Student: What is the target?

Tutor: It is a PilZ domain-containing protein from Cystobacterineae, possibly just one domain of it. The site is a surface made mostly of beta strands, mixing arginines with aromatic and small hydrophobic side chains.

Student: Here is the target sequence: MSSSSSQGRDKRVYPRIQVALTAHCRIGNRFIRDAVADLSEGGLYLRTREPAREGTAVRVALALPFADGPRYCTLVGSVARVDRDSRGLTKGLGVSFETIETEVPDREALKGFLAKAG

The starting binder is this nanobody, numbered sequentially rather than by an antibody scheme: EVQLVESGGGLVQAGESLRLSCAASGSISSGDTMGWYRQPPGKQREGVAAIWGGVPIDYAESVKGRFAISKANAKNTVYLQMNSLRPEDTAVYYCKVITKRGDYWGQGTQVTVSS

The two are predicted to dock like this:
Amino acid sequence: MSSSSSQGRDKRVYPRIQVALTAHCRIGNRFIRDAVADLSEGGLYLRTREPAREGTAVRVALALPFADGPRYCTLVGSVARVDRDSRGLTKGLGVSFETIETEVPDREALKGFLAKAG
Amino acid sequence: EVQLVESGGGLVQAGESLRLSCAASGSISSGDTMGWYRQPPGKQREGVAAIWGGVPIDYAESVKGRFAISKANAKNTVYLQMNSLRPEDTAVYYCKVITKRGDYWGQGTQVTVSS
């Protein structure tokens, strides 16, 4: 069980890796396709201009590359952070995964991908 | 460079079923997202269902358990099976394809469900 630390310095329980993947998502009532900058067992960062509020439900479909071909998985989560440019427009979204609501095979695929890519 | 043609709309009674089809042509890859939006009378367009990689991404809460999205990859055609239709499902249904170059919309097909 990881512990919380002081503000801003150790907020993650899962290591993140840089990736070159595309996410196919539902965010609120819209479907989008945007690049993933990083990925972990606990979340991802989406490079998108899609407006969203923290707490908005997200469902993310990914094709995780494995040696024997891509493994499609769907991850359930919510918007944890909205990054904005100098004009206040969305430039990216941090998505936190909700592991209980993600199906076991999809969670295992994510774990397997991260173990190999890490 | 992507063209989308919807079909299968019409007038039905509550409780009946319809199947919408959307045939995509042009520069479509198997990795593109395809789906359905609807616009009820006097309301904003809302996402209904989407599919990618042969697997549904999600459904609107109001249609879960009643609608099913599927895709025939050989034909670049997406279907929306609409069962147990209700008057509140009345809308213009639009097919949408999301590619890395942009989003493409069909012309829409009217679905009217009478009580």

How do they meet?

Tutor: All structures and outcomes here come from prediction rather than measurement, so real binding may differ. In the binder's CDR2, W52 lies against target H24, A61, L62, A63 and Y72, I57 touches H24 and A61, and D58 forms salt bridges with R26 and R59. Binder T33 and W52 hydrogen-bond to target H24, while binder Y37, A50 and I98 surround target F31. Each variant is built on the best design so far, the incumbent, and compared with it.

Student: What does W52N/I57Q do?

Tutor: Predicted affinity is much lower, and the variant cannot be placed reliably on the target. Both CDR2 side chains covered target H24 and A61. Polar amides probably replace that hydrophobic cover poorly, though their effects cannot be separated.

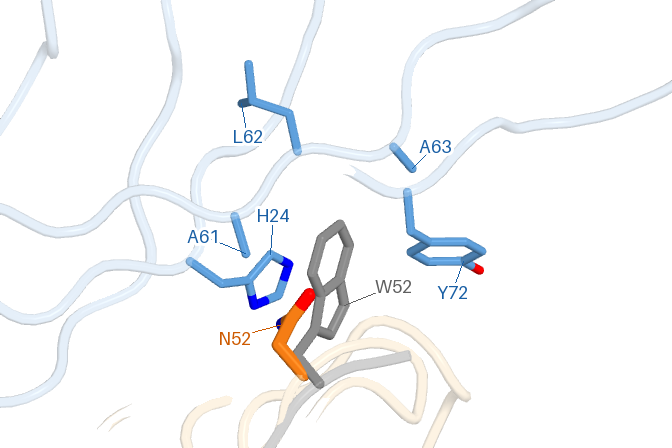
W52N overlaid on the earlier pose near target H24, A61 and Y72, with the old side chain gray, the new one orange and target residues blue. In every panel, a dashed line is a polar contact in that particular model; the text goes by what most predictions agree on, which may be fewer bonds.

Student: And G54V/V55N, in CDR2?

Tutor: Predicted affinity is higher, making this the incumbent. Neither position had a lasting contact before. Now binder N55 rests against target Y72, while V54 still has no partner. The new contact may help, but so might a change in loop shape.

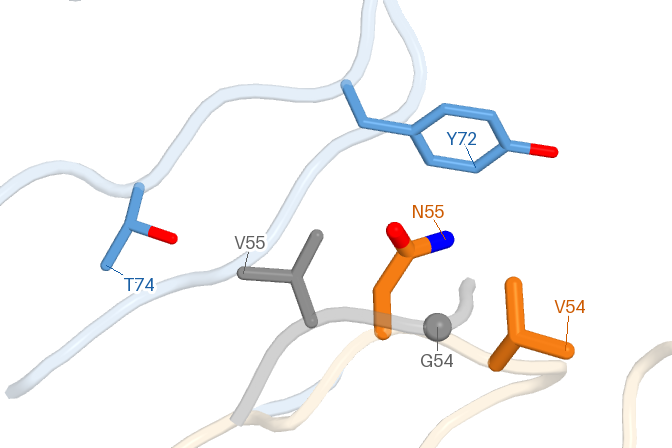
G54V/V55N with target Y72 and T74.

Student: What about N55R/D58W?

Tutor: It gives much lower predicted affinity and no dependable complex. The substitutions replace the asparagine beside target Y72 and remove the carboxylate that paired with R26 and R59. Losing negative charge while adding positive charge plausibly suits this arginine-rich surface badly.

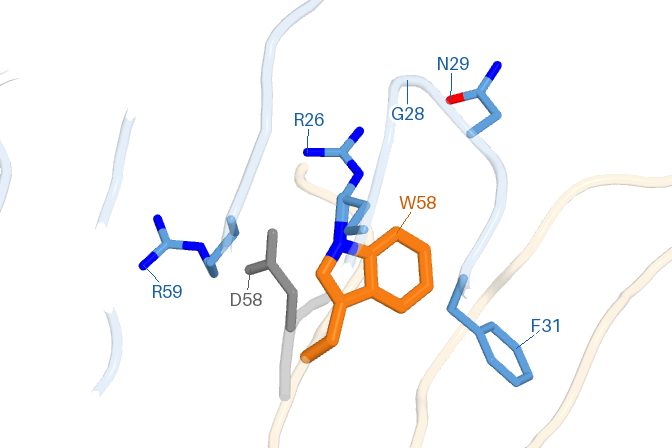
D58W with target R26, F31 and R59.

Student: How does G31R/I57V/D58N fare?

Tutor: Predicted affinity is far lower, with the binding mode unresolved. In CDR1, binder G31 had a backbone hydrogen bond to target R33, so an arginine there could meet repulsion. Valine shortens the side chain touching target H24, C25 and A61, and N58 keeps aspartate's shape without its charge. Any of these could contribute.

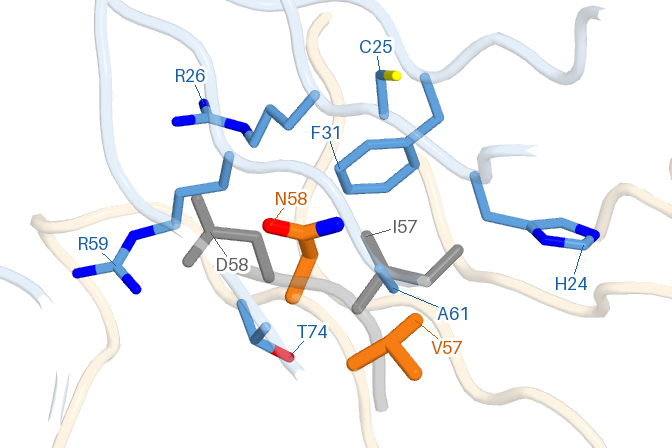
I57V and D58N with target H24, R26, R59 and A61.

Student: What happens with N55S/D58S?

Tutor: Again predicted affinity is much lower, and no trustworthy pose emerges. Serine adds neither bulk nor positive charge, which points toward the missing salt bridges to target R26 and R59. However, the binder residue touching target Y72 changes too.

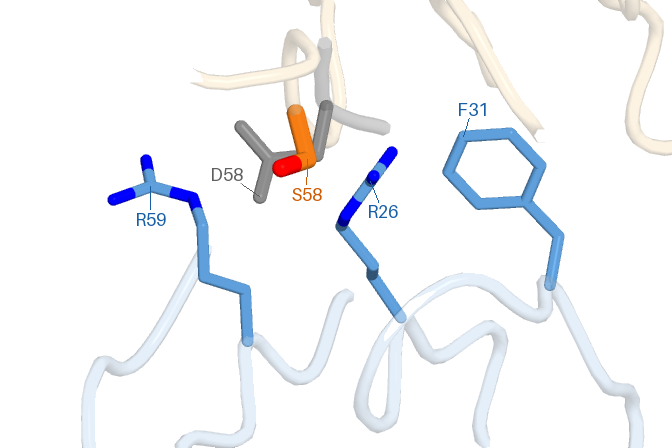
D58S with target R26, F31 and R59.

Student: And G31D alone?

Tutor: This has higher predicted affinity and becomes the incumbent. Binder D31 keeps glycine's backbone hydrogen bond to target R33, adds a salt bridge to it, and hydrogen-bonds to H24. Framework residue Y37 also gains contact with target R30. A short acidic side chain seems well suited to bridging the histidine and arginine.

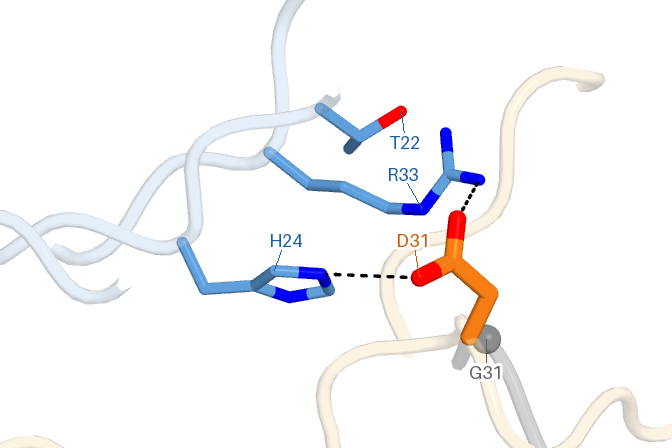
G31D with target T22, H24 and R33.

Student: What does D32S/K100E change?

Tutor: Predicted affinity is about the same, so the incumbent stays. Before and after, binder position 32 only grazes target H24 and R33, and position 100 in CDR3 only grazes R33. Even reversing the lysine's charge creates no salt bridge, suggesting that an acid must be well placed to help.

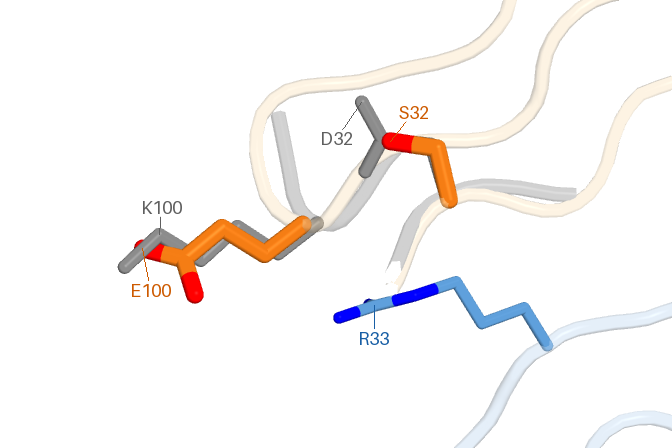
D32S/K100E with target R33.

Student: How about G53A?

Tutor: Predicted affinity is lower. Neither residue at this CDR2 position has a persistent target contact, so contacts do not explain it. Glycine may allow a backbone shape that alanine disfavors.

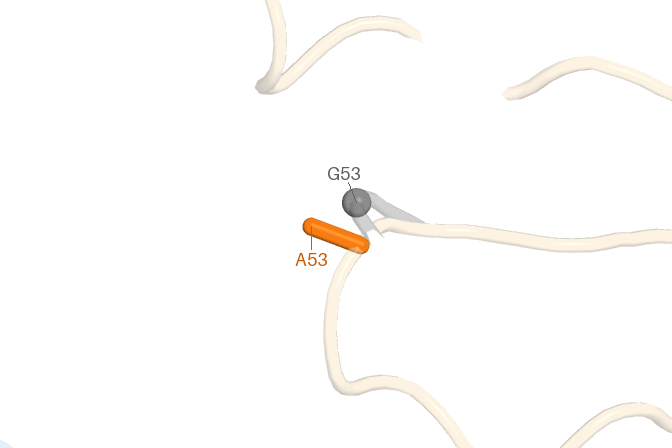
G53A, with no target residue near enough to be drawn.

Student: And D31E/T99P?

Tutor: The pair has lower predicted affinity. Binder E31 only brushes target H24 and R33, losing aspartate's hydrogen bonds and salt bridge. Position 99 stays marginal, but neighboring binder I98 trades packing against target R33 for a backbone hydrogen bond. Glutamate may be too long, although proline could also be responsible by reshaping CDR3.

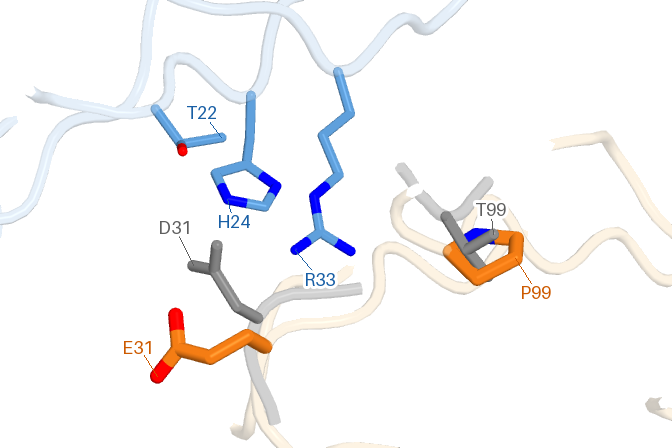
D31E/T99P with target T22, H24 and R33.

Student: What comes of D58T/K100H?

Tutor: Predicted affinity is far lower, and the binder finds no convincing position. Binder K100 hardly reached target R33, whereas D58 lay against R26 and R59 and formed a salt bridge with R26. The lost carboxylate is therefore the likelier cause.

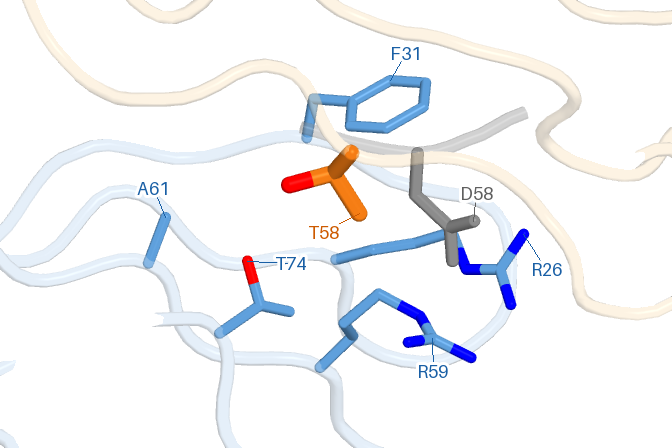
D58T with target R26, F31 and R59.

Student: What about W52F?

Tutor: Predicted affinity is essentially unchanged, and the incumbent stays. Phenylalanine keeps contact with target H24, A61 and Y72, but gives up tryptophan's hydrogen bond to H24 and its reach to L62 and A63. An aromatic ring appears to be enough here.

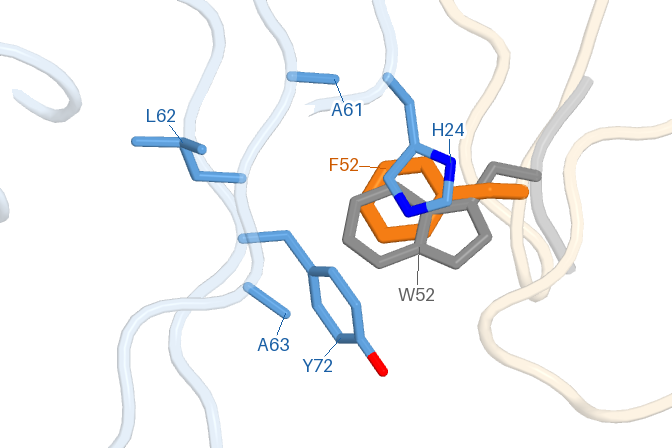
W52F with target H24, A61, L62, A63 and Y72.

Student: How does D31E/T33Y/I57V turn out?

Tutor: Its predicted affinity is much lower, with no credible placement. Binder D31 and T33 hydrogen-bonded to target H24, and I57 leaned against it, so all three substitutions disturb that histidine's surroundings. A bulky tyrosine may crowd the spot, but its share is unknown.

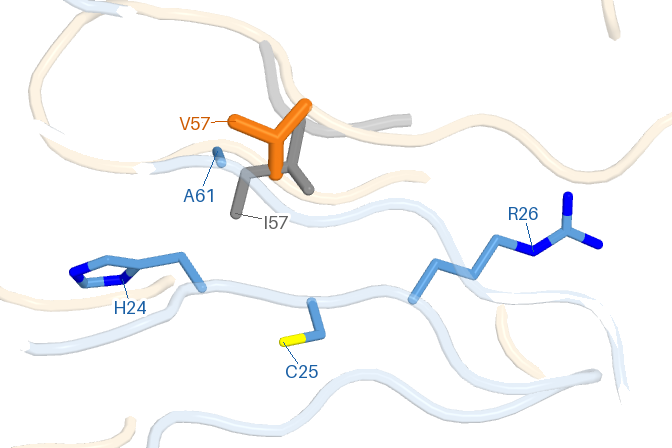
I57V overlaid on the earlier pose, with target H24, C25, R26 and A61.

Student: And D32S by itself?

Tutor: There is no appreciable change in predicted affinity, and it is not kept. Serine, like aspartate, only skims target H24 and R33. Binder D31 loses its hydrogen bond to H24, so that bond alone seems dispensable.

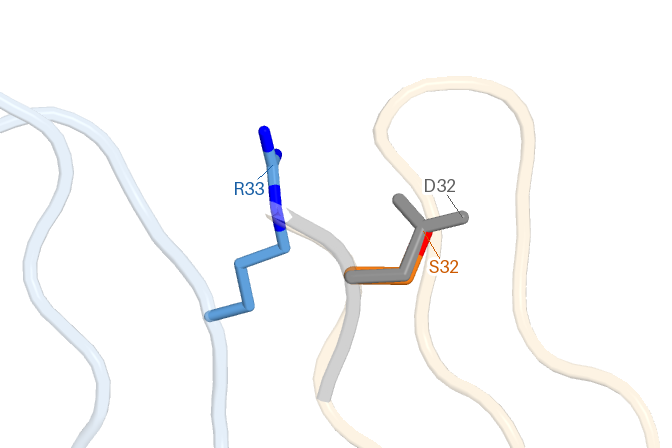
D32S with target R33.

Student: What does I57L do?

Tutor: Predicted affinity is lower. Isoleucine touched target H24 and A61, and its backbone hydrogen-bonded to R59. Leucine touches H24 and C25, losing the A61 contact and the bond. Since the two are isomers, branching probably matters beyond hydrophobicity.

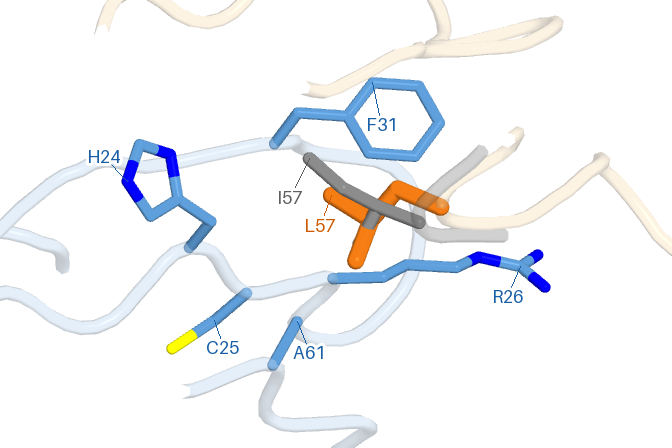
I57L with target H24, C25 and A61.

Student: And T33R, in CDR1?

Tutor: This leaves predicted affinity much lower and the complex poorly defined. The binder's small threonine hydrogen-bonded to target H24. A long, positive side chain probably fits badly there, particularly with the target's own R33 nearby.

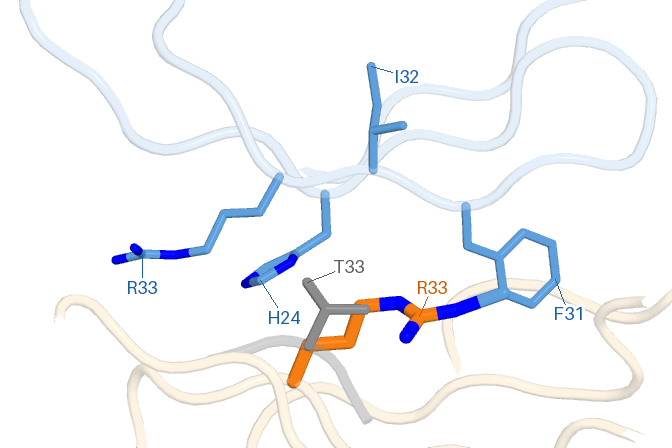
Binder T33R with target H24, F31, I32 and R33.

Student: What about A50R/I98F?

Tutor: Predicted affinity is far lower, and the binder shifts. Binder R50 keeps alanine's contact with target F31 and adds hydrogen bonds to H24 and the backbone of C25 and I32. Binder F98 touches only target R33, losing F31 and I32. Elsewhere, binder E61 gains a salt bridge to target R26, but D31 loses its bonds to H24 and R33. The larger side chains seem to displace the binder, and the new contacts evidently fail to compensate.

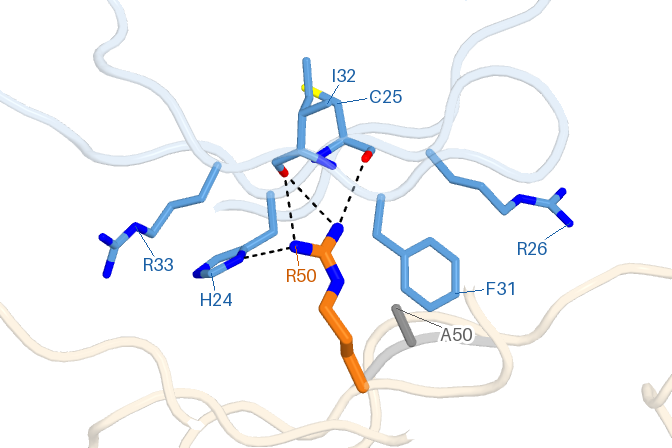
A50R with target H24, C25, F31 and I32.

Student: How does W52F/V54Y/N55G fare?

Tutor: Predicted affinity is higher, and this becomes the incumbent. The pose shifts. Where valine had no partner, binder Y54 hydrogen-bonds to the backbone of target T22 and covers H24, A61, L62, A63 and Y72, the patch W52 occupied. Binder F52 now lies against target H24, C25, R26 and F31, while G55 loses asparagine's faint touch on Y72.

Binder D58 also gains contact with target F31, and G47 replaces Y59 in making a backbone bond to R26. Binder I57 leaves target H24, and D31 loses its backbone bond to R33. W52F alone was neutral, so the gain seems to need the other substitutions, perhaps because two rings cover more surface than one.

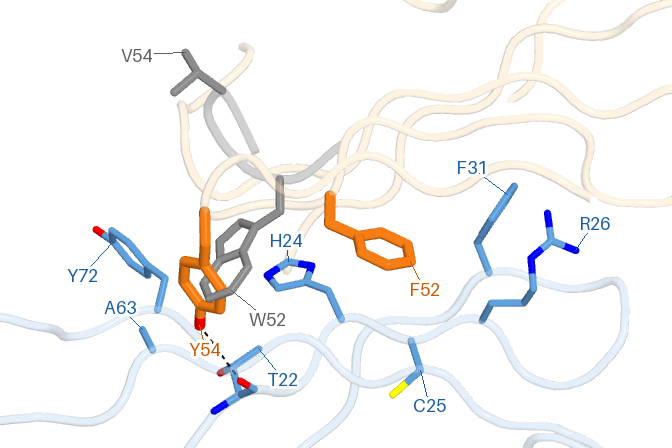
W52F and V54Y with target T22, H24, F31, A63 and Y72.

Student: And Y54G/D58W?

Tutor: The result is much lower predicted affinity, without a reliable pose. Glycine removes the ring spanning target H24 to Y72, and tryptophan removes the salt bridges to R26 and R59. Both losses could matter.

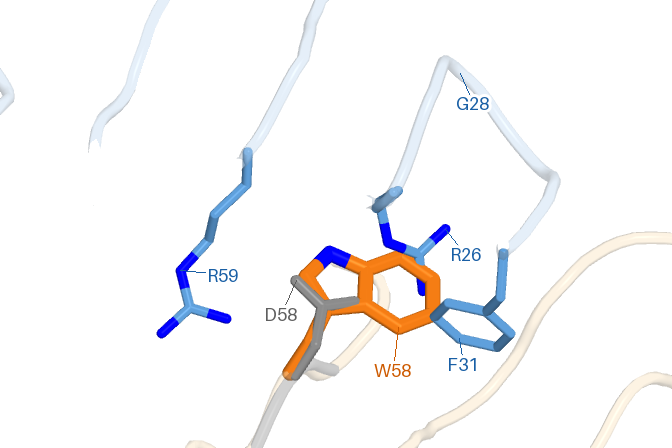
D58W overlaid on the earlier pose, with target R26, F31 and R59.

Student: What does G53S do?

Tutor: Predicted affinity is far lower. Glycine only grazed target H24, whereas serine hydrogen-bonds to it, and binder D31 loses its own bond to that histidine. The same loss was harmless with D32S, so it hardly explains the drop. Considering G53A too, this loop position may simply tolerate side chains poorly.

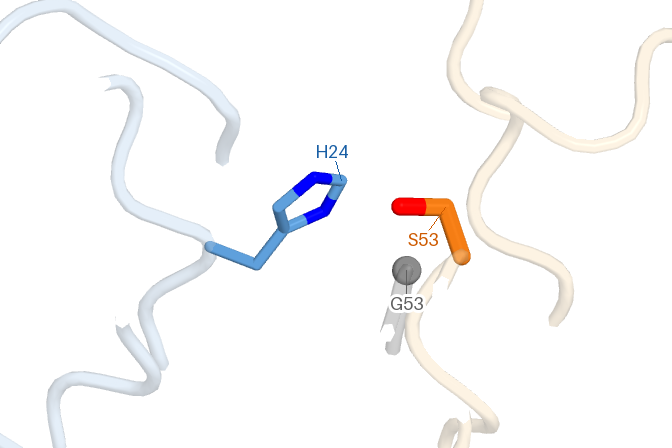
G53S with target H24.

Student: Which design is best overall?

Tutor: It is the incumbent formed by W52F/V54Y/N55G. Relative to the start it carries G31D/W52F/G54Y/V55G, with much higher predicted affinity and a confidently modelled interface.

Its sequence is: EVQLVESGGGLVQAGESLRLSCAASGSISSDDTMGWYRQPPGKQREGVAAIFGYGPIDYAESVKGRFAISKANAKNTVYLQMNSLRPEDTAVYYCKVITKRGDYWGQGTQVTVSS

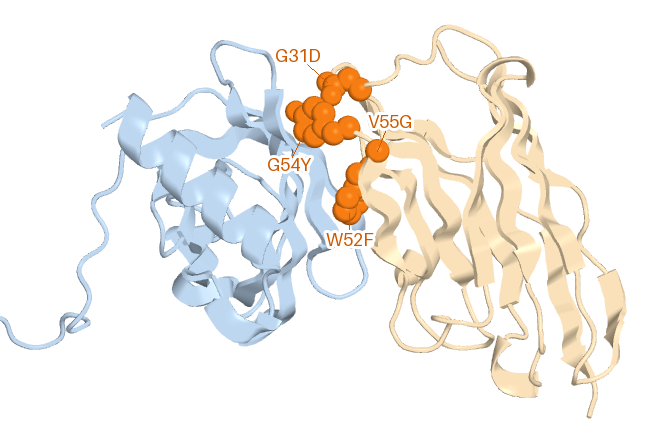
The whole final complex, with the target pale blue, the binder pale orange and side chains that differ from the start as orange spheres.

Student: So what does this target want from a binder?

Tutor: The predictions favor well-placed acids and aromatic cover. Aspartate at binder position 31 pairs with target R33, and aspartate at 58 with R26 and R59. Every variant replacing D58 has much lower predicted affinity, although each includes another substitution.

Between those charges, the favored arrangement has binder F52 against target H24 and F31, and Y54 over the patch around A61 and Y72. The predictions also favor retaining glycine at binder position 53, isoleucine at 57 and a small hydrogen-bonding threonine at 33, with Y37, A50 and I98 around target F31. Binder positions 32 and 100 appear more forgiving.

They argue against putting arginine near the target's arginines, crowding F31 with larger side chains, or adding a hydrogen bond at the expense of the existing fit.